# Fitting a minibinder to a BON domain-containing protein

A methionine stands out on the target, a BON domain-containing protein from unclassified Betaproteobacteria. It sits in a short loop between a hydrophobic N-terminal helix and a long helix rich in alanine and lysine. The binder is an 82-residue minibinder with three helices. All structures and outcomes here are predictions, with no binding experiment behind them.

Target sequence: MKTMLVVLSLLTALPAFAEEDRMSMEQAKEKAKHAGVEAKRATKNAALTGKVKSALAADVGLKTVKIDVDSAEGVVTLKGNVDSQDTSRRAAATAKKVSGVTEVRNELHAKN

Starting binder: NNRRRRRRLLRRTRRLIRLAERNPDFAPAVVPIVNFVAEVVAANGGDPELQDFLFDFLENMIEEVRKEIEEAEEERRRRRSQ

This is the structural model for those sequences.
């Protein structure tokens, strides 16, 4: 929400400054290449995160557990507090089964 | 027409922002796209060639994000039915 408000404000305010700083077509293409690569990587990471979250939500043993999921390049990081080491191992095993996951970094903190 | 081009850019940018609002996990994918568009508009807001380039870029990026969202939704539905 706040990120979208800031972006929207920038789009409405920025034309006032455009006349003094010109960008060439070549510079725009280079920046577009970098932005495109970043966006594609983030899109695939987001898709994997969503798949892992769905798998954890579907697991009966994990329904009441709040697990934060972050993904980067096939590496899934699980964060949060769980009630036992068994729950922690179950979460990691469930995440590992998801298509596209190559590694699970289990950062869950178990009480016992 | 620069005014028409600008309206098209704003419409596509809003569509991309709405995709991120409806699909929060994809917000990190949308931010670099919108930041880039804002940067080019700020630097050369009146150049019709750059505006056309931005529109094509936005269109391609919107389609890529939409495809990944749809694939994630299909995966979710498949998992629920099993």
């Amino acid at each position: 929400m706040k990120t979208m408000l800031v972006v929207l404000s920038l789009l409405t305010a920025l034309p006032a400054f455009a006349e003094e700083d010109r960008m060439s077509m070549e510079q725009a293409k280079e920046k577009a290449k970098h932005a495109g690569v970043e966006a594609k990587r983030a899109t695939k990471n987001a898709a994997l995160t969503g798949k892992v979250k769905s798998a954890l939500a579907a697991d009966v043993g994990l329904k009441t557990v709040k697990i934060d999921v972050d993904s980067a390049e096939g590496v899934v990081t699980l964060k949060g507090n769980v009630d036992s080491q068994d729950t922690s191992r179950r979460a990691a095993a469930t995440a590992k089964k998801v298509s596209g996951v190559t590694e699970v970094r289990n950062e869950l903190h178990a009480k016992n | 027409n620069n005014r028409r081009r600008r309206r098209r850019l704003l419409r596509r940018t809003r569509r991309l922002i709405r995709l991120a609002e409806r699909n929060p996990d994809f917000a990190p994918a949308v931010v670099p796209i919108v930041n880039f568009v804002a940067e080019v508009v700020a630097a050369n807001g009146g150049d019709p060639e750059l505006q056309d380039f931005l529109f094509d870029f936005l269109e391609n990026m919107i389609e890529e994000v939409r495809k990944e969202i749809e694939e994630a939704e299909e995966e979710r539905r498949r998992r629920r039915s099993q």

That loop residue is the target's Met23. Binder helices 2 and 3 run from its neighborhood along the long target helix, while helix 1 meets the N-terminal one. Each step mutates the running best, initially the starting design, and is compared with it.

## The methionine loop and the alanine-rich helix

Step 1 makes V40I, which is expected to be a weaker binder. In binder helix 2, Val40 rests on the target's Met23. Isoleucine keeps that contact and reaches target Ala28, but the binder's Glu39 loses Met23 and its Pro32 loses target Ala39. The extra carbon may nudge the helix out of place.

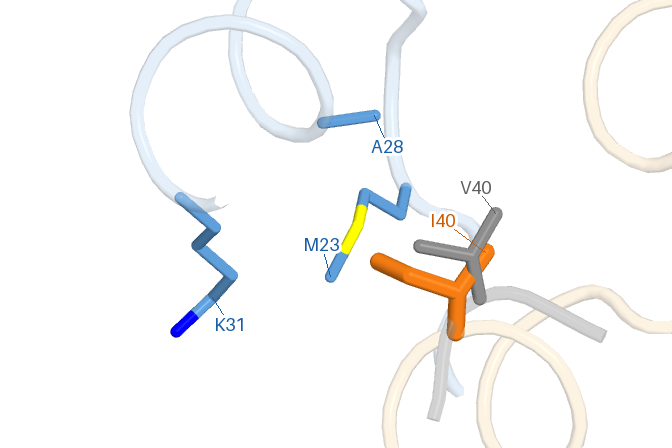
V40I beside target Met23, Ala28 and Lys31, with the old side chain gray, the new one orange and the target's residues blue. Each close-up shows one of several predicted models, with close polar atoms joined by dashes; the description keeps to bonds found in a majority of the models.

With F36A+F57V+V65N, step 2 is far less likely to bind, by the model. Originally the binder's Phe36 covers target Lys31, Ala32 and Ala35, Phe57 covers target Ala32 and Gly36, and Val65 grazes target Thr43. The mutant has no reliable pose. Small target residues leave room for rings, so removing both may leave a hollow, though no single mutation can be blamed.

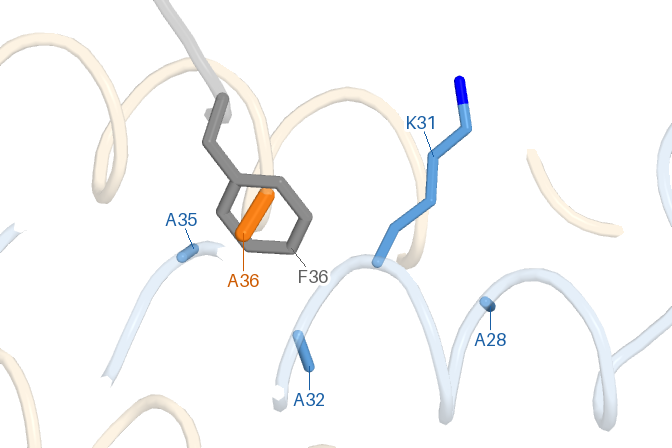
F36A with target Ala28, Lys31, Ala32 and Ala35.

Step 3, L50W, is expected to be a much weaker binder. Leu50, early in binder helix 3, lies against the target's Met25. Tryptophan spreads onto target Met23, Ser24 and Ala28 as well, yet the binder's Phe57 comes away from target Gly36. The double ring is perhaps too bulky for the helix to lie flat.

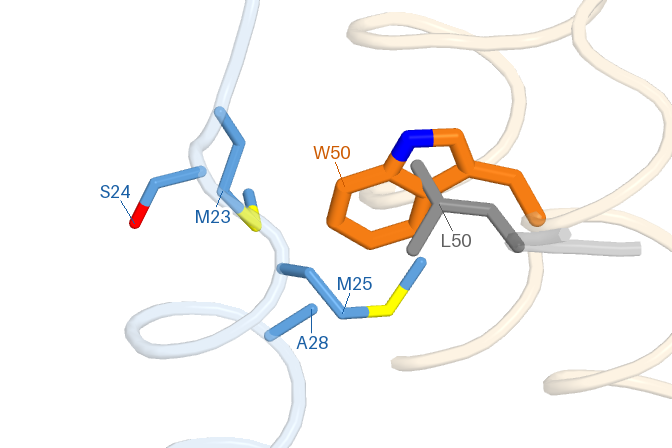
L50W with target Met23, Ser24, Met25 and Ala28.

F26N, in step 4, leaves the design much less likely to bind, by the model. Near the start of binder helix 2, Phe26 covers the target's Thr43, Ala46 and Ala47. With asparagine, no dependable pose emerges. A small amide is probably a poor substitute for a ring on this patch of methyl groups.

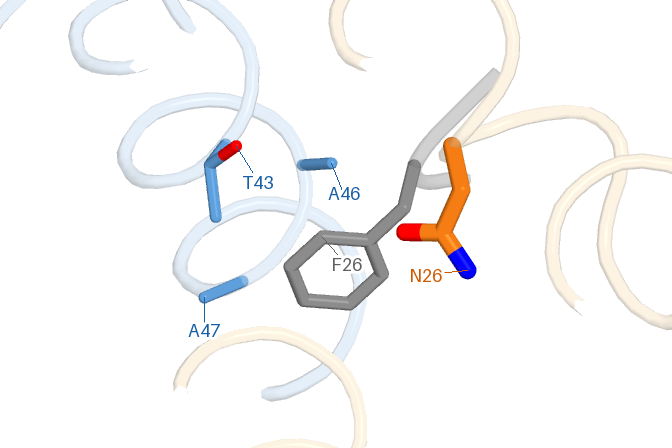
F26N with target Thr43, Ala46 and Ala47.

## The edges of the interface

Step 5 tries E75L and is expected to bind about as well as the running best, so it is not kept. Late in binder helix 3, glutamate and leucine both lean on the target's Lys51, suggesting that the charge matters little. The binder's Asn44 loses its hydrogen bond to the backbone of target Met23, and Glu64 stops packing on target Lys40, at no evident net cost.

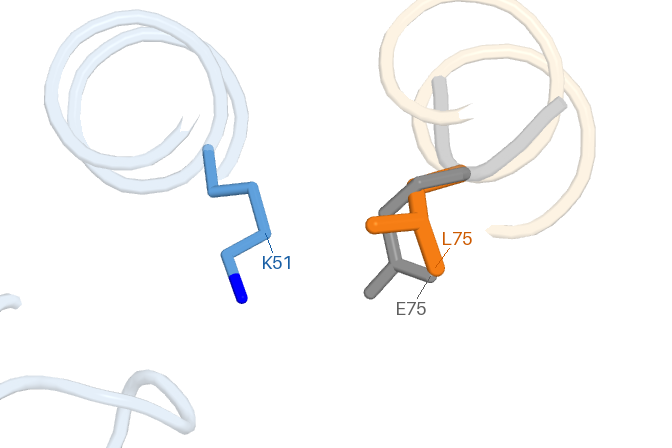
E75L beside target Lys51.

A weaker binder is expected from step 6, A38Y+A42M+E75Q. The binder's Ala38 and Ala42 only brush the target around Leu14. Tyr38 now lies on target Leu10 and Leu11, Met42 grazes target Pro15, and Gln75 adds a hydrogen bond to target Lys51. Meanwhile the binder's Phe57 loses target Gly36. Gains at the edge may disturb the center, but the individual effects cannot be separated.

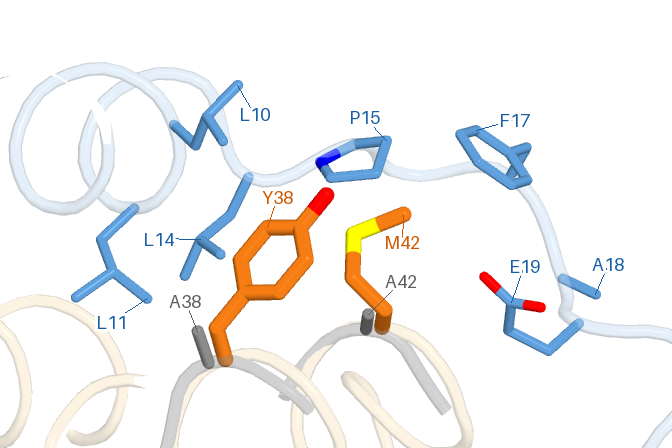
A42M and A38Y near target Leu10, Leu11, Leu14, Pro15 and Phe17.

Step 7 makes V65I, which is expected to be a stronger binder and becomes the running best. Valine and isoleucine at this helix 3 position both just skim the target's Thr43, so the contacts do not explain the gain. Better packing within the binder is one possibility.

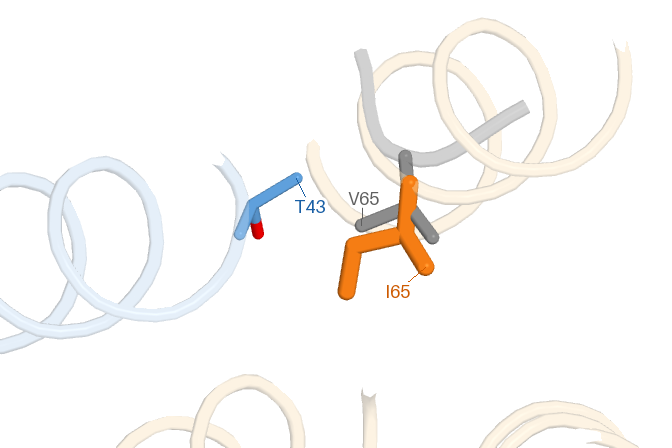
V65I beside target Thr43.

By the model, step 8's E68R is less likely to bind. Arginine keeps the contact that the binder's Glu68 makes with target Thr43, but the binder's Phe26 loses target Ala47. With the target's Lys40 and Lys44 nearby, exchanging a negative charge for a positive one plausibly brings repulsion.

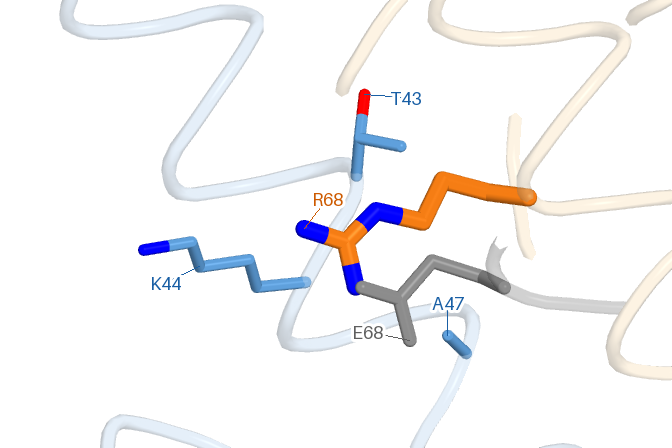
E68R with target Thr43, Lys44 and Ala47.

## Along the binder's second helix

Step 9 combines P28G+A29V+F57Y and is expected to be a far weaker binder. Glycine gives up Pro28's light touch on target Ala42, Val29 keeps alanine's contacts with target Ala42 and Thr43, and Tyr57 holds target Gly36 but loses Ala32. Despite gains elsewhere, including a salt bridge to target Lys51, the binder's Val40 and Phe53 leave target Met23 and Met25, respectively. Added flexibility, crowding or a buried hydroxyl could each contribute.

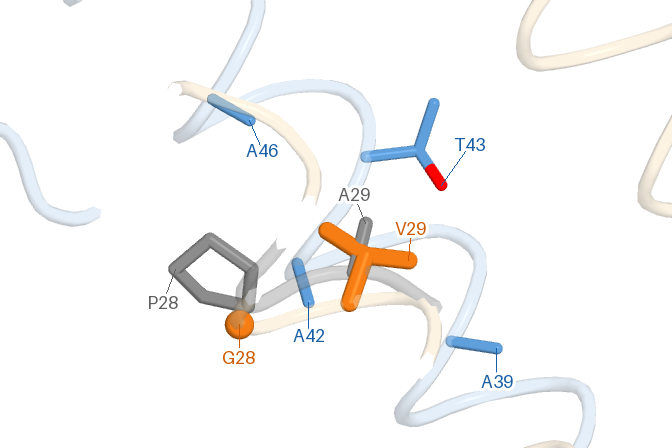
A29V and P28G near target Ala39, Ala42, Thr43 and Ala46, with the old binder laid onto the new pose.

V40Q makes the step 10 design much less likely to bind, by the model. Where valine meets the target's Met23, glutamine meets Ala28 instead. The binder's Ala43 also loses Met23, and its Glu39 loses the salt bridge to target Lys31. Together with step 1, this suggests that the position suits a compact, nonpolar side chain.

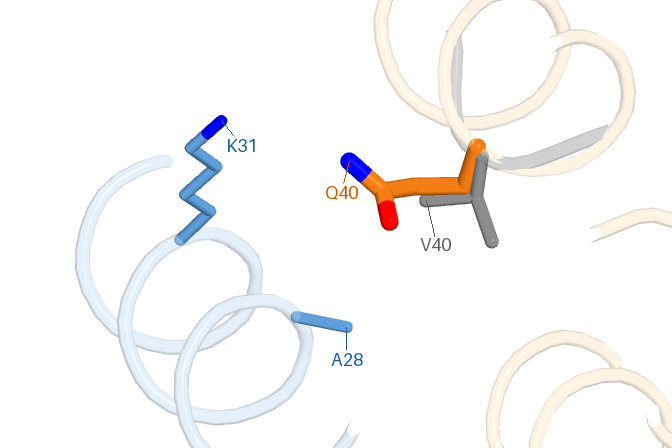
V40Q with target Ala28 and Lys31, the old binder overlaid on the new pose.

In step 11, A43V leaves predicted binding essentially unchanged and is set aside. The binder's Ala43 touches target Met23, and valine adds target Arg22. The loop seems to have room here without rewarding the extra bulk.

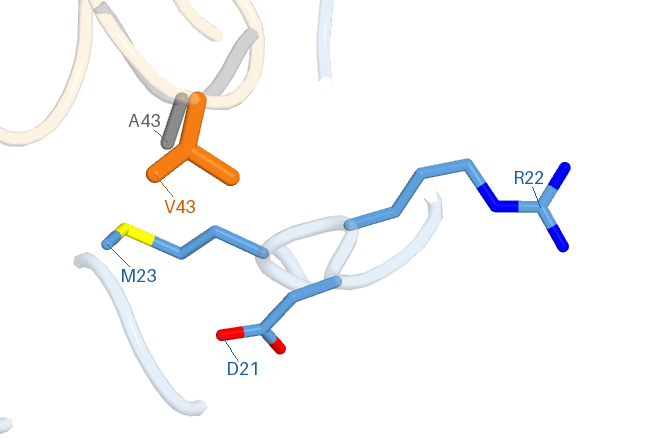
A43V with target Asp21, Arg22 and Met23, the old binder overlaid on the new pose.

Step 12, P32L+E39M+I65F, is expected to be a much weaker binder. The binder's Pro32 sits against target Glu38 and Ala39, whereas leucine only skims Glu38 and Ala42. Met39 gives up glutamate's contact with target Met23 and its salt bridge to Lys31. Phe65 presses more fully on target Thr43, but the binder's Arg79 loses target Ser54. Helix 2 appears to loosen, though any of these mutations could be responsible.

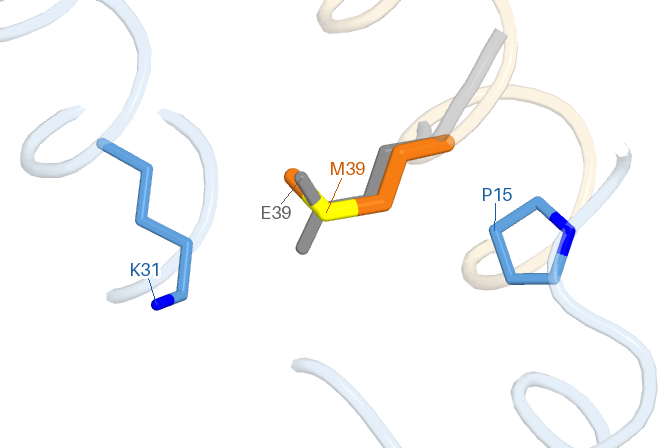
E39M with target Pro15 and Lys31, the old binder overlaid on the new pose.

The model finds step 13, F26H, far less likely to bind. Histidine retains the target's Ala46 but loses Thr43 and Ala47, and a new contact between binder Ala42 and target Phe17 does not compensate. As with asparagine, the likely problem is a smaller, more polar side chain on a largely nonpolar patch.

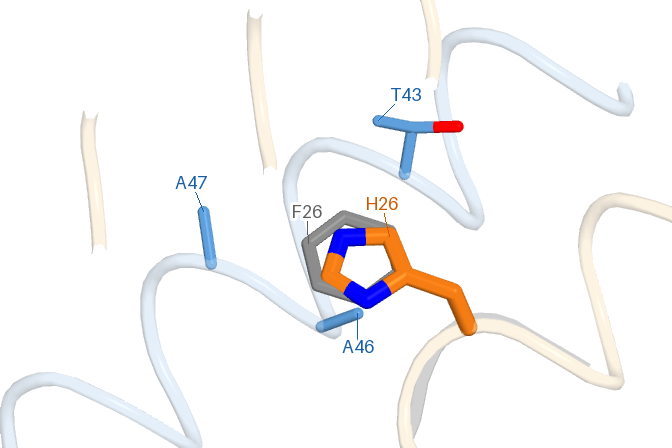
F26H with target Thr43, Ala46 and Ala47, the old binder overlaid on the new pose.

## Around the target's Met23 and Met25

Step 14 brings E39D+E49Q+F53L, with about the same expected binding, and is not carried forward. The binder's Asp39 keeps the salt bridge to target Lys31 but loses Met23, and Gln49 lies on target Met25 as glutamate did. Leu53 retains target Ala28 and Lys29 while giving up Met25 and Ala32. The binder's Phe57 gains target Ala35, which may offset the losses.

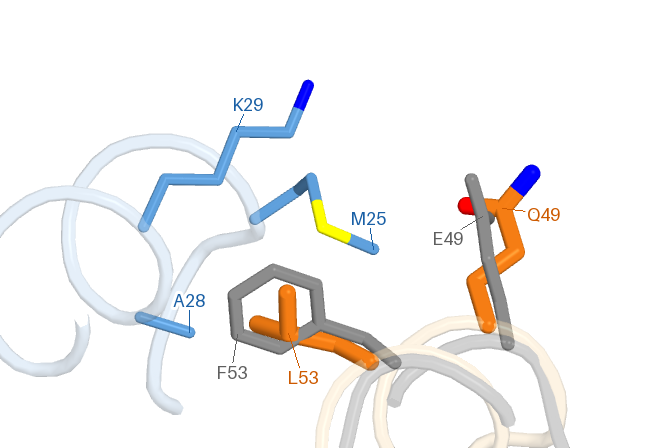
F53L and E49Q with target Met25, Ala28 and Lys29, the old binder overlaid on the new pose.

E49Q+L50F+A72V, in step 15, is expected to be a much stronger binder and becomes the running best. The binder's Gln49 stays on target Met25, while Phe50 extends leucine's reach from Met25 to Ser24 and Ala28. Farther along helix 3, Val72 meets target Ala47 and Gly50, where alanine had no lasting contact. The binder also gains a salt bridge from Asp47 to target Arg22, and packing of Asn44 on target Met23 and Glu68 on target Ala47.

Phenylalanine may fill space that tryptophan overfills, while valine may secure the helix farther along. No mutation is tested alone, so the credit belongs to the set.

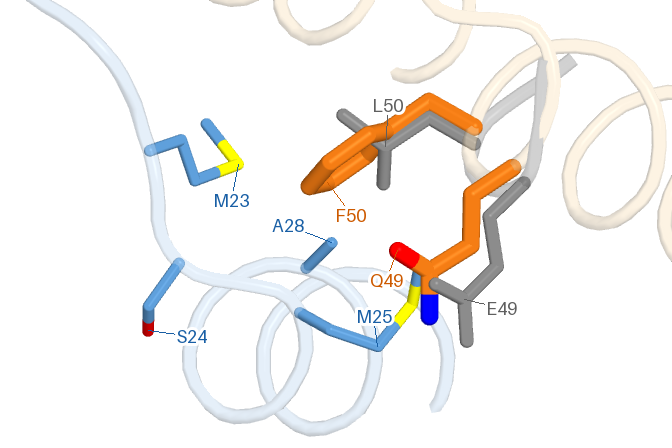
L50F and E49Q with target Met23, Ser24, Met25 and Ala28, the old binder overlaid on the new pose.

Step 16 makes E39Q, which is about as likely to bind, by the model, and is not kept. Glutamine loses the salt bridge to the target's Lys31 and only brushes that residue and Met23. The charge pair seems dispensable in this design, perhaps because water competes for it.

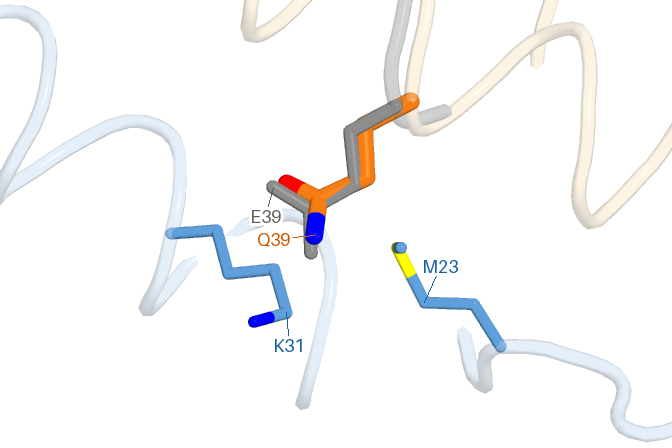
E39Q with target Met23 and Lys31.

For step 17, V40I+M61Q+E75L, the expectation is a weaker binder. Ile40 loses valine's hold on target Met23 and just grazes Ala28. Gln61 skims target Gly36 and Ala39, where methionine sat firmly on Gly36, and Leu75 stays on target Lys51. The pose shifts, and the binder's Asn44, Gln49 and Glu64 lose their packing on target Met23, Met25 and Lys40, respectively. V40I is a reasonable suspect given step 1, but is not isolated here.

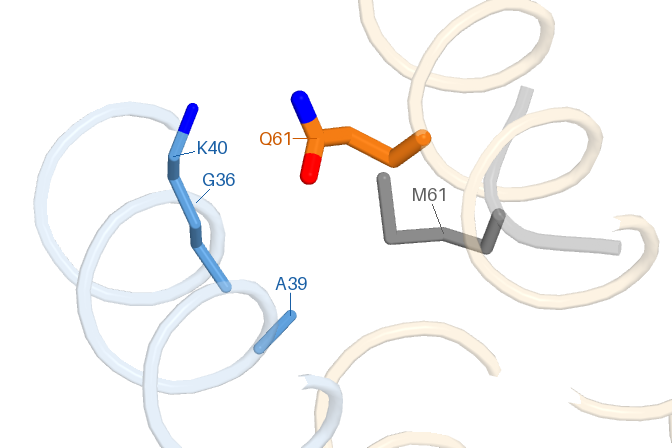
M61Q with target Gly36, Ala39 and Lys40.

## The middle of the long target helix

Step 18 tests F36A alone, and expected binding holds about level, so the running best stands. The binder's Phe36 covers target Ala28, Lys31, Ala32 and Ala35, while alanine only brushes Lys31 and Ala35. Its neighbors seem to compensate: binder Ala29, Pro32 and Val40 gain target Ala39, Ala35 and Ala28, respectively, although Glu39 loses target Met23. Step 2's outcome may therefore owe more to the other mutations or their combination, though the background differs.

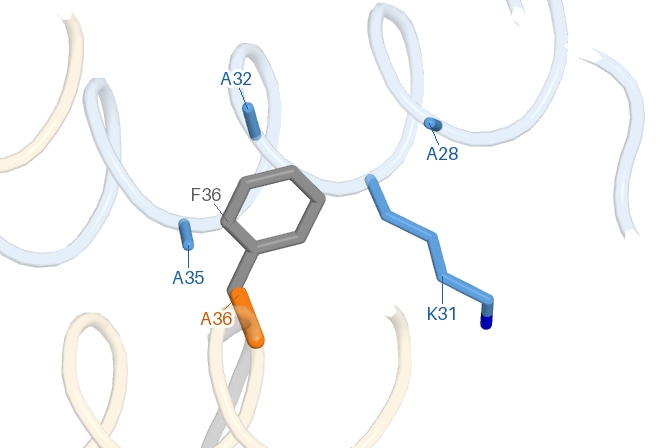
F36A with target Ala28, Lys31, Ala32 and Ala35.

P32L+M61Q+R66E, in step 19, is neither more nor less likely to bind, by the model, and is set aside. The binder's Leu32 keeps target Glu38 but loses Ala39, Gln61 again only skims target Gly36 and Ala39, and position 66 has no lasting target contact before or after. Binder Asp25 gains target Ala46, while Phe36 and Glu64 lose their packing on target Ala28 and Lys40. These positions appear fairly tolerant, at least in combination.

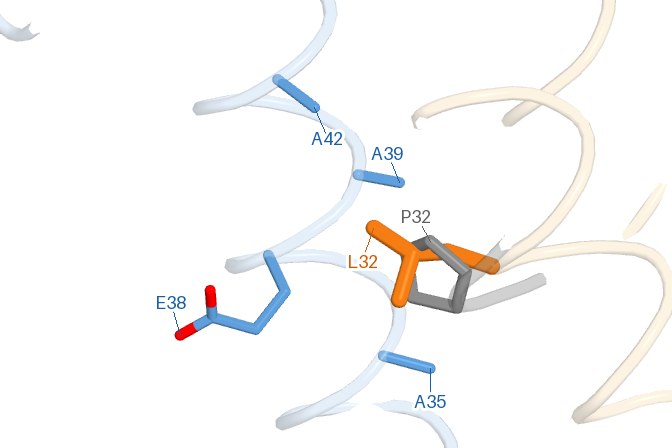
P32L with target Ala35, Glu38, Ala39 and Ala42.

## What this target wants

The best design comes from step 15 and carries E49Q+L50F+V65I+A72V. It is expected to be a much stronger binder than the start, and its interface is modelled with confidence.

Final binder: NNRRRRRRLLRRTRRLIRLAERNPDFAPAVVPIVNFVAEVVAANGGDPQFQDFLFDFLENMIEEIRKEIEEVEEERRRRRSQ

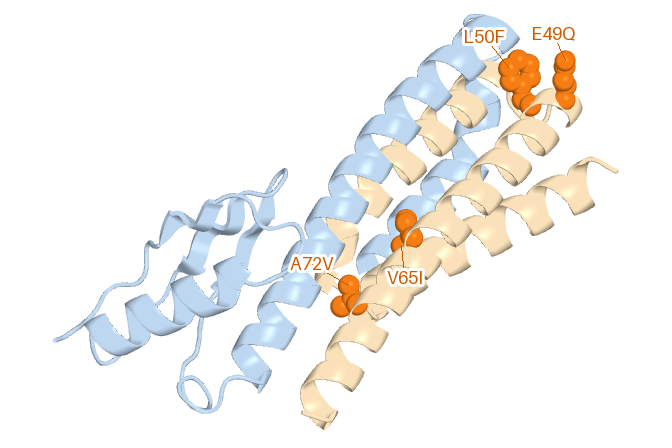
The whole final complex, with the target pale blue, the binder pale orange and the side chains that differ from the start as orange spheres.

The predictions favor nonpolar side chains sized to the target's shallow surface. The clearest cases are binder Phe26 on target Thr43, Ala46 and Ala47, and compact binder Val40 on target Met23. They also favor Ile65, and the combination of Gln49 and Phe50 by target Met25 with Val72 on target Ala47 and Gly50. Binder Phe53 and Phe57 cover the middle of the interface, though neither is tested alone.

Some conspicuous contacts appear negotiable: the ring at binder position 36 and the charges at 39 and 75 can each go with little predicted effect. Binder Glu68 is better kept acidic than made basic beside the target's lysines. The predictions argue against small polar residues at binder position 26, longer or polar ones at 40, tryptophan at 50, and added bulk that gains local contacts while loosening the rest of the interface.